The target is an S-protein homolog from Arachis hypogaea.

Target sequence: MSMLLAIIFSLNFNVGVGGEDDLIPPPIVVVSIYNRLNNKELGVHCKDKHTDFGFQRVSVGHMWGFTFRPNPLWFTSLYFCSFTWYGAPVHRFDIYDHNRDKHACETCVWDIFETGPCRATDNDSVQCYAWKQ

Starting minibinder sequence: NEEEEERRDLKKELQKYFVEMLKAKENNEDSKMDEEDLEEGFKFFKSLLKNGSIELLKEYLEEFKEMMKEQ

Co-folded model of the target and the binder:
């Protein structure tokens, strides 16, 4: 409550309009997606509201990835992907979600298994997720 | 000069949209920004208004307009 009102007050009455700091953009986020399937090529198709990276074929043990710079004003980054391989239905996962991931990684490395995506954590542990329904 | 007048007009418009965005996010519980995000966003916004080039200001203004259309 008070922070939003303080911001609006500052803008309406020019309080605190002396931002002397250099413009500091958020760090670039790197998303890497590794194919850890059992001898199957991984199809990956990622996009957000504005960018479609197109369908990517990833050989076993190899990776594809992308980078982005979060929007510093509203922090709503959401990249969602579909994952396909021979003999399976299409699987879906939000590969980057600001609220889930902002404190988890700036270089986000995902290992894709048939059972779901897994990500290394800062303490060398692994966090695995279910496919999005 | 003309550049300073254009910059002033851009700043006023950006401030209007920034406030509208904050109000919209406060009213939507699923998109409500936490205190850390609000503080960082406001810090960046102040620096953008002070230090941003006219081209950068125009880019953010267009982004605001697109975002508000979706809301």
């Amino acid at each position: 409550m008070s922070m939003l009102l303080a911001i609006i007050f500052s803008l309406n009455f020019n309080v605190g309009v002396g931002g002397e700091d250099d413009l500091i953009p958020p760090p670039i986020v790197v998303v890497s997606i590794y194919n850890r399937l059992n001898n199957k090529e991984l199809g990956v198709h990622c996009k957000d509201k504005h960018t479609d990276f197109g369908f990517q074929r990833v050989s076993v043990g190899h990776m594809w990835g992308f980078t982005f710079r979060p929007n510093p004003l509203w922090f709503t980054s959401l990249y969602f992907c579909s994952f396909t391989w021979y003999g399976a239905p299409v699987h879906r996962f939000d590969i980057y979600d600001h609220n889930r991931d902002k404190h988890a990684c700036e270089t986000c490395v995902w290992d894709i298994f048939e059972t779901g995506p897994c990500r290394a954590t800062d303490n060398d542990s692994v966090q695995c997720y279910a496919w999005k329904q | 000069n003309e550049e300073e007048e254009e910059r002033r007009d851009l700043k006023k418009e950006l401030q209007k949209y920034f406030v509208e965005m904050l109000k919209a996010k406060e009213n939507n519980e699923d998109s409500k920004m936490d205190e850390e995000d609000l503080e960082e966003g406001f810090k960046f916004f102040k620096s953008l208004l002070k230090n941003g080039s006219i081209e950068l200001l125009k880019e953010y203004l267009e982004e605001f307009k697109e975002m508000m259309k979706e809301q």

All structures and outcomes here are computed rather than measured, so real binding may differ.

Round 1 makes F44Y in the binder's second helix, and the modeled complex suggests tighter binding than in the starting design. The tyrosine keeps the phenylalanine's contacts with target L23, I24, P72 and L73, while binder D37 gains packing against target H98, and binder L48 against target L23. The added hydroxyl has no evident partner, so the benefit may come from a subtle change in seating. This variant becomes the baseline, the design on which further substitutions are made.

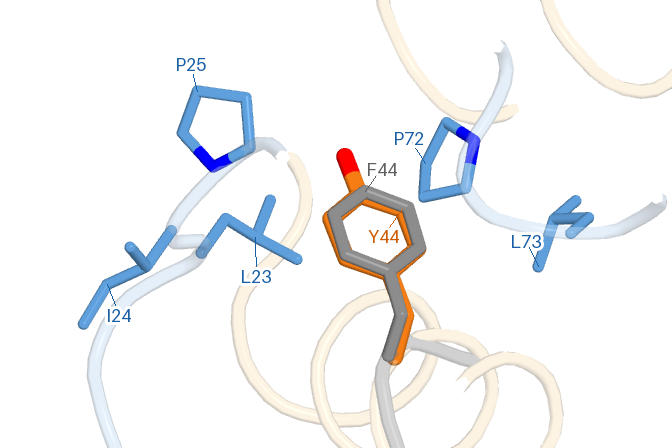
Binder F44Y, with the old side chain in gray, the new one in orange, and target L23, I24, P72 and L73 in blue. Dashes in these pictures mark polar contacts in a single prediction; a bond that most other predictions lack is treated as absent in the text.

In round 2, introducing D37S into the second helix decreases predicted affinity. The aspartate lies against target F75, hydrogen bonds to target H98 and forms a salt bridge with target K102. Serine is shorter and uncharged, so it probably cannot do the same work, though the variant's placement is too uncertain to confirm this. The baseline keeps D37.

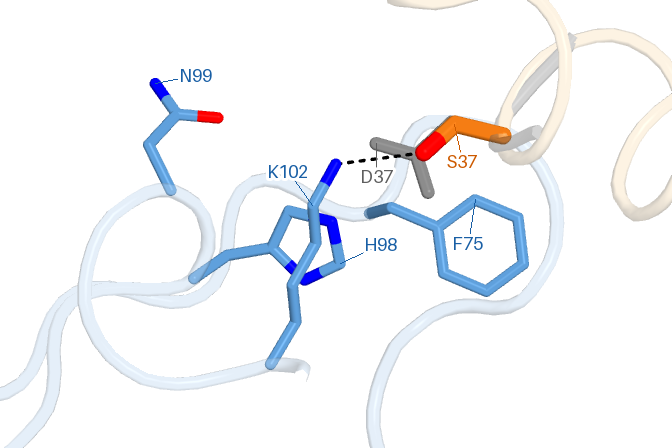
Binder D37S beside target F75, H98, N99 and K102.

The S31L and E40K variant of round 3 is predicted to gain affinity. Binder loop position 31 has no consistent partner before or after, and K40 rests on target F75 as the glutamate did. Elsewhere, binder V19 and K23 reach target L11 and I8, respectively, while binder F42 leaves target S10. Better seating of the first helix may explain the gain, but neither substitution can be credited alone. Both carry forward.

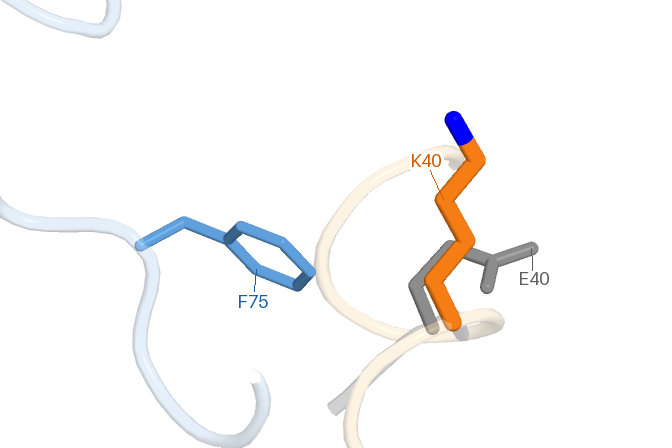
Binder E40K next to target F75.

Round 4 grafts E39Q and S47A onto the baseline's second helix and improves its modeled grip. Q39 stays against target M3. A47 keeps target L23 but gives up the serine's contact with target E20 and its hydrogen bond to the backbone of target D22. Binder E26 picks up target M1, and binder Q15 loses target L11. These exchanges do not clearly explain the gain. Both substitutions join the baseline.

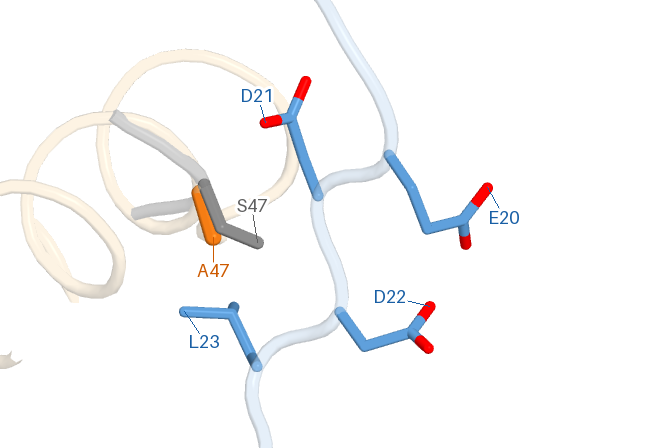
Binder S47A alongside target E20, D21, D22 and L23.

Round 5 modifies the binder through E26K and Y44T, and its expected affinity falls sharply. In the baseline, E26 meets target M1 and L4, while Y44 spans target L23, I24, P72 and L73. The variant has no reliable placement. Threonine is probably too small to replace the ring, but the charge reversal could also contribute. Neither is kept.

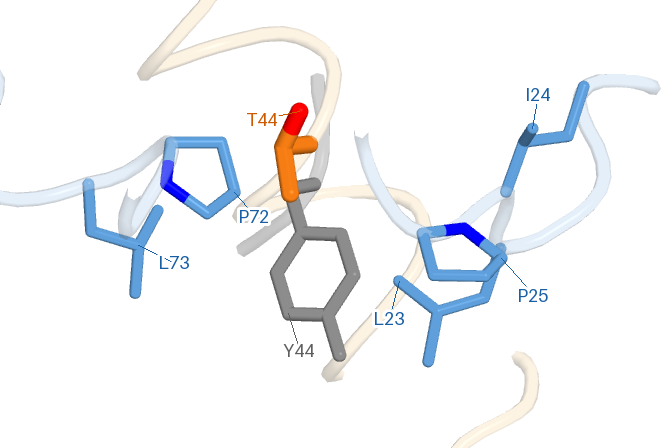
Binder Y44T among target L23, I24, P25, P72 and L73.

For round 6, the modeled complex suggests that K32P with Q39V loosens binding. Binder loop position 32, previously without a stable partner, only grazes target N99 as proline, and V39 still meets target M3. Binder L22 gains target I7, but binder V19 and K23 lose target L11 and I8. A stiffer loop or valine's poor fit to a helix might be responsible. The baseline stands.

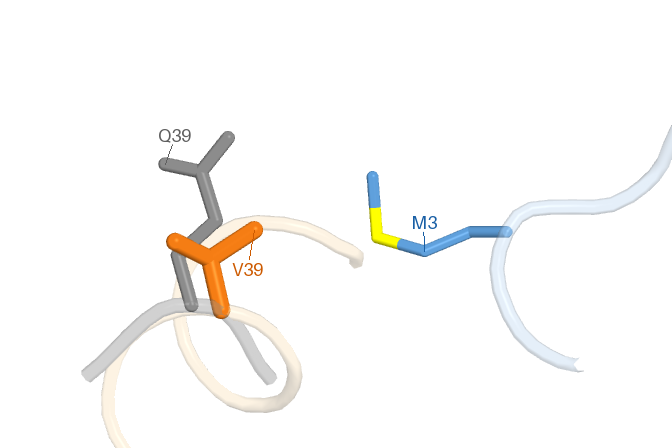
Binder Q39V next to target M3.

Introducing L38I and K46R in round 7 lowers computed affinity. R46 trades the lysine's contact with target V17 for a salt bridge to target D21, while I38 loses the leucine's contact with target M3. Binder F18 and V19 also leave target L11, and binder K23 leaves target I8. The new charge pair apparently does not repay the lost packing, and both substitutions are dropped.

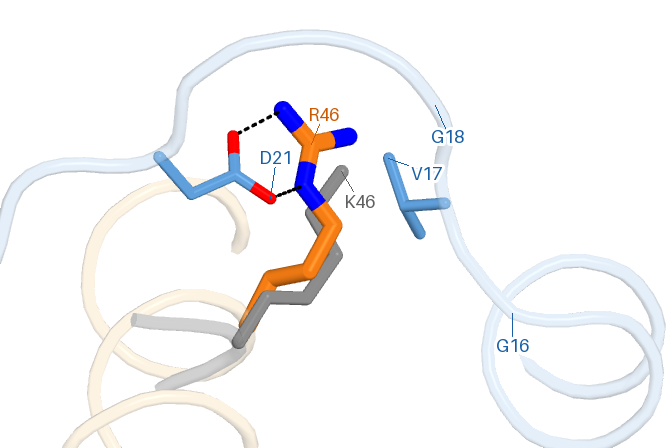
Binder K46R near target G16, V17, G18 and D21.

The L22Q and M33K variant of round 8 loses predicted affinity. Binder position 22, in the first helix, moves from target L4 to I7, and the loop lysine fails to keep the methionine's contact with target W74. The first helix again loses packing on target I8 and L11. Polar side chains plausibly suit these greasy surfaces less well, and the baseline is unchanged.

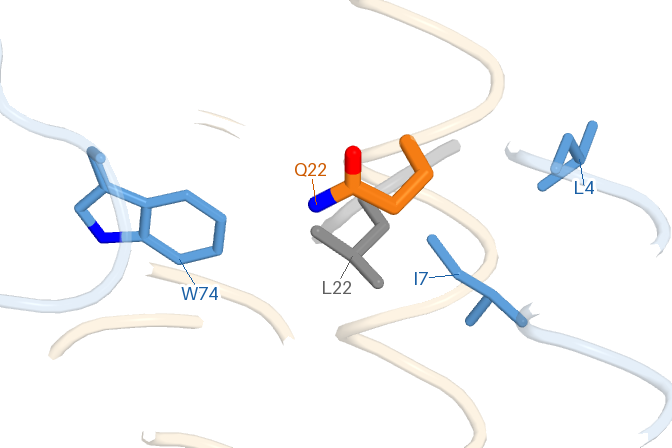
Binder L22Q with target L4, I7 and W74.

Grafting K25Y, D37L and Y60L onto the baseline in round 9 greatly loosens its predicted grip. Beforehand, binder K25 lies on target W74, binder Y60 on target P72 and L73, and binder D37 bonds to target H98 and K102. No dependable arrangement emerges for the variant. Leucine cannot make the aspartate's polar bonds, a likely cost, although the effects cannot be separated. All are discarded.

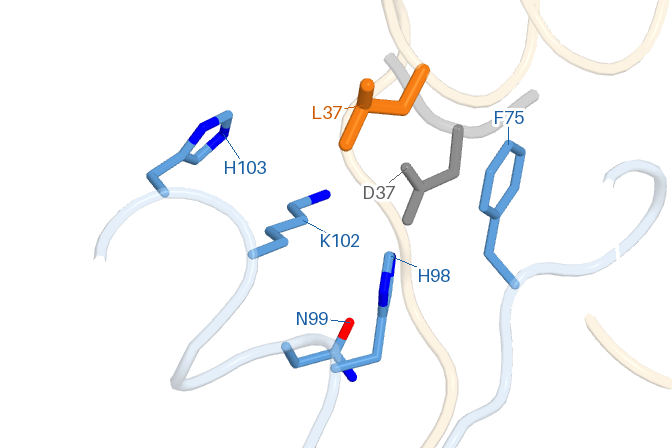
Binder D37L, laid onto the earlier design's pose, with target F75, H98, K102 and H103.

In round 10 the binder takes V19L and D37E, and its modeled affinity falls steeply. L19 loses the valine's contacts with target I8 and L11. E37 still bonds to target H98 and K102 and adds a backbone hydrogen bond with target W74, but the binder shifts, and its D34 loses a salt bridge to target K102. Either longer side chain may force that shift, so preserving chemical character is not enough here. Neither carries forward.

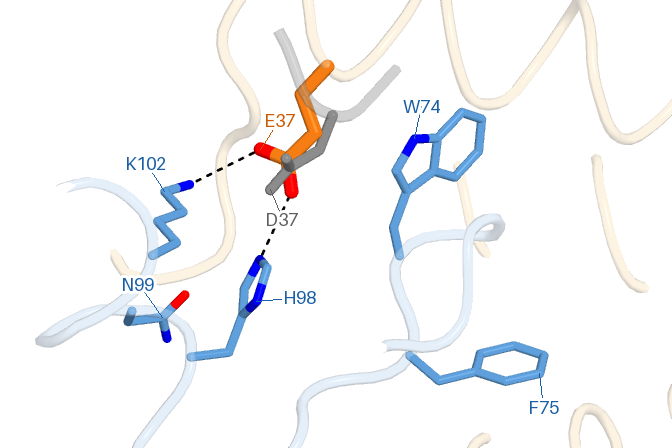
Binder D37E among target W74, F75, H98 and K102.

The modeled complex in round 11 suggests that L22F with K40M weakens binding. M40 stays on target F75, but F22 loses the leucine's contact with target L4 and finds no lasting replacement. Binder F18, V19 and K23 also lose their packing around target I8 and L11. The rigid ring may fit poorly against this target helix. The baseline stays as it is.

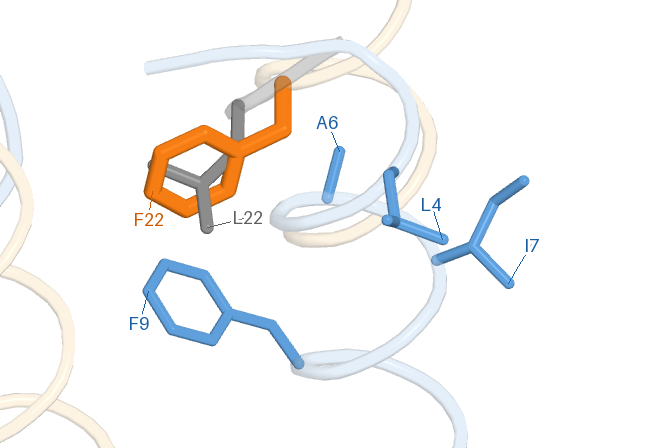
Binder L22F near target L4, A6, I7 and F9.

Introducing A47V alone in round 12 reduces expected affinity. Valine keeps target L23 and adds target D21, yet binder V19 and K23 lose target I8, and binder E26 loses target M1. Extra bulk here may tilt the binder, gaining a local contact at the expense of distant ones. Alanine remains.

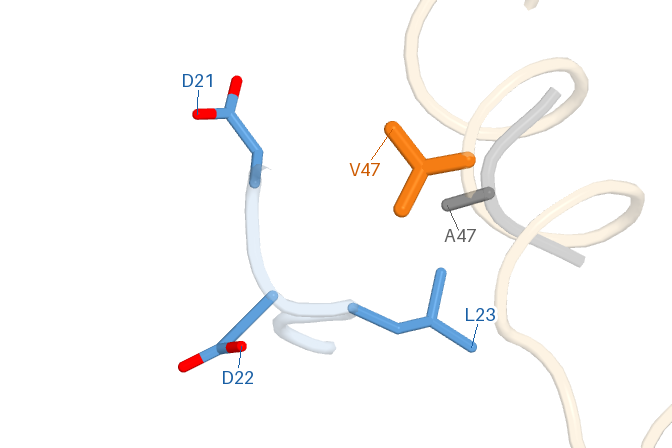
Binder A47V beside target D21, D22 and L23.

The Q39Y and Y44L variant of round 13 is predicted to lose a great deal of affinity. It replaces the glutamine on target M3 and the ring on target L23, I24, P72 and L73, and its own contacts cannot be assigned with confidence. Together with round 5, this hints that binder position 44 needs an aromatic ring, though neither round isolates it. The pair is set aside.

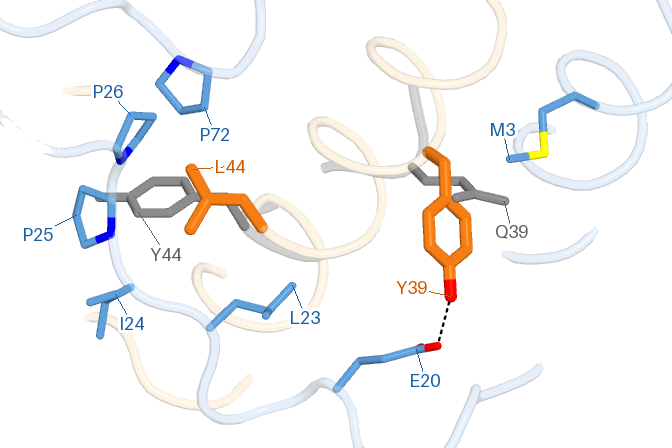
Binder Y44L and Q39Y with target M3, L23, I24 and P72.

Round 14 grafts D30Y and Y44F onto the baseline and loosens its computed grip. Binder loop position 30 has no regular partner in either form, and F44 touches the same target residues as the tyrosine. Binder E70 even gains a hydrogen bond to target H50, so the contacts do not explain the decline. It agrees with the preference for tyrosine in round 1, although D30Y may contribute. Neither is retained.

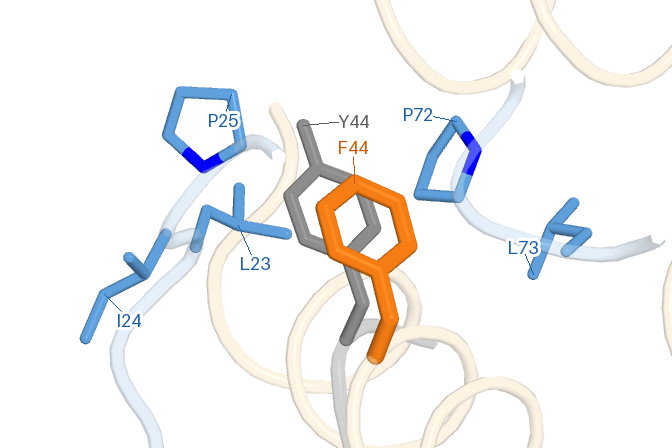
Binder Y44F among target L23, I24, P25, P72 and L73.

Round 15 alters the binder through E36N and N51F, and predicted affinity drops sharply. N36 loses the glutamate's salt bridge to target K102 and hydrogen bond to target H103. F51 exchanges a hydrogen bond to the backbone of target D21 for packing on target G19 and E20. New binder contacts with target I7 and D22 seem not to offset these broken bonds and the packing lost at target I8 and L11. The baseline holds.

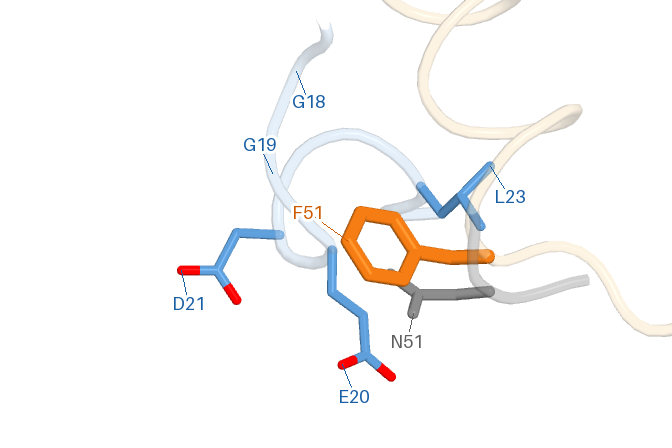
Binder N51F alongside target G18, G19, E20 and D21.

In round 16, the modeled complex suggests that E63Q and F64L, both in the third helix, tighten binding. Q63 keeps the glutamate's hydrogen bond to target N71 and its contact with target W74, so neither appears to need the charge. L64 stays on target W74 but leaves target L73, and binder K46 leaves target V17. The contacts offer no clear reason for the gain. Both substitutions enter the baseline.

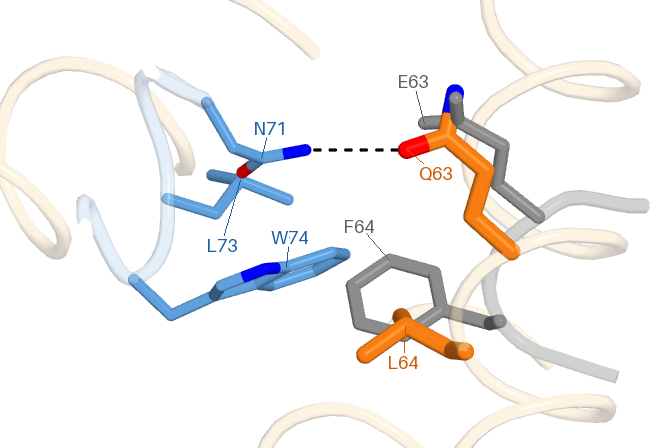
Binder E63Q and F64L beside target N71, L73 and W74.

Introducing Y60S and E66Q into the third helix in round 17 decreases predicted affinity. Serine gives up the tyrosine's packing on target P72 and L73, while position 66, previously unengaged, only brushes target H50. Binder K25 gains hydrogen bonds to target W74 and T76, but binder M33 and L64 come off target W74, and binder E36 loses its salt bridge to target K102. Those wider losses may account for the result. The pair is not adopted.

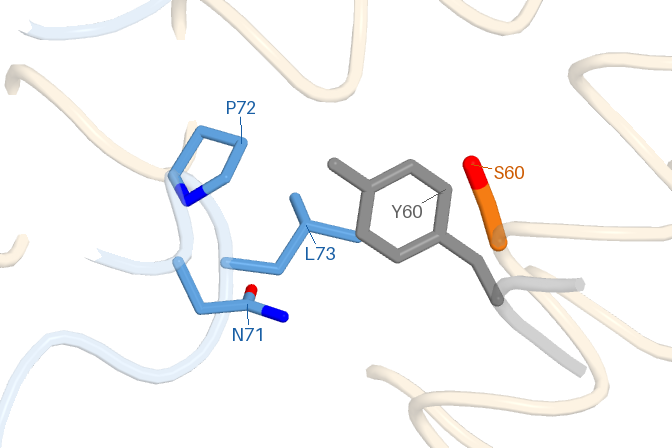
Binder Y60S near target N71, P72 and L73.

The M33R and F42A variant of round 18 suffers a large loss of modeled affinity. R33 lies on target W74 as the methionine did. Binder F42 covers target I7 and L11, whereas alanine reaches only I7. Binder Q15 and K46 add hydrogen bonds to target N12 and S10, apparently without making up the difference. The missing ring is a plausible cause, though the arginine may share the blame. Both are dropped.

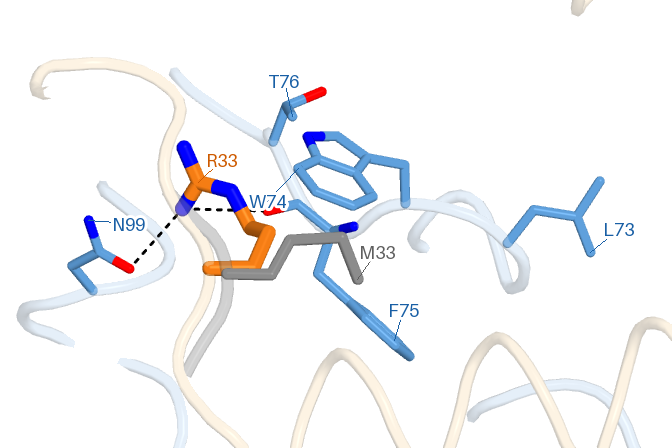
Binder M33R with target L73, W74, F75 and T76.

Grafting G41S, Y60S and E70D onto the baseline in round 19 improves its predicted grip. Where glycine only skims the target, S41 hydrogen bonds to the backbone of target L73 and rests against target F75. S60 retains just a trace of the tyrosine's contact with target L73, and D70 swaps a salt bridge with target K49 for a hydrogen bond to target H50. Binder K25 and L31 gain hydrogen bonds to target T76, while binder Y44 and N51 release target I24 and D21. Since Y60S also appears in the weaker variant of round 17, its companions probably matter, but none is tested alone. All three are kept.

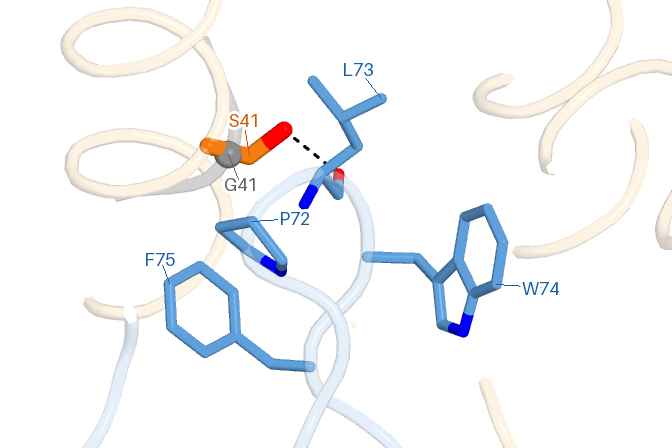
Binder G41S beside target P72, L73, W74 and F75.

The best design overall is the one from round 19, combining S31L, E39Q, E40K, G41S, F44Y, S47A, Y60S, E63Q, F64L and E70D. It is predicted to bind far better than the starting design, and its interface is modeled with confidence.

Final sequence: NEEEEERRDLKKELQKYFVEMLKAKENNEDLKMDEEDLQKSFKYFKALLKNGSIELLKESLEQLKEMMKDQ

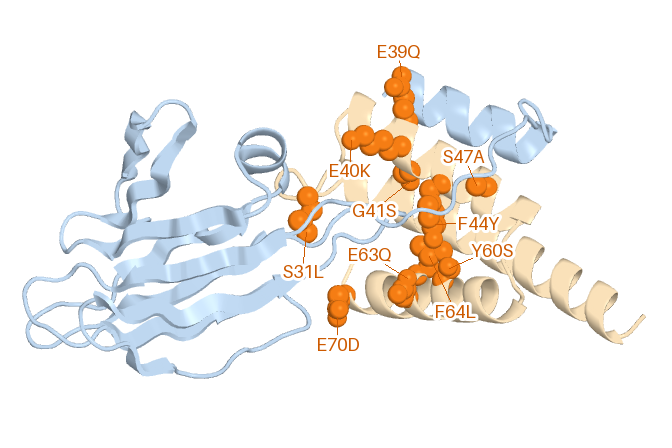
The whole final complex, with the target in pale blue, the binder in pale orange, and side chains that differ from the start as orange spheres.

The predictions favor a binder that surrounds the target's hydrophobic loop from P72 to F75. Binder M21, M33, L64 and M67 supply nonpolar side chains around target W74, while binder F18 and F45 cover both target L73 and L11. Binder position 44 links this loop to target L23 and does best as tyrosine. Nearby, small residues suit the binder: alanine rather than valine at 47 and, in the best combination, a serine at 41 that bonds to the target backbone. A neutral glutamine at 63 is enough to hold target N71.

On the target's N-terminal helix, the predictions favor hydrophobic packing from binder V19, L22, L38 and F42. Many weaker variants lose contact with target I8 and L11, even when their substitutions lie elsewhere. Around target H98, K102 and H103, they favor the acidic binder residues D34, E36 and D37, with the most direct evidence for aspartate at 37.

The changes to avoid, on these predictions, are neutralizing that acidic cluster, removing the rings at binder positions 42 or 44, enlarging position 47, and replacing L22 with a polar or aromatic residue. Several of these warnings rest on combined substitutions and remain tentative. A new salt bridge or hydrogen bond is not expected to help much if the binder gives up its hydrophobic packing to make it.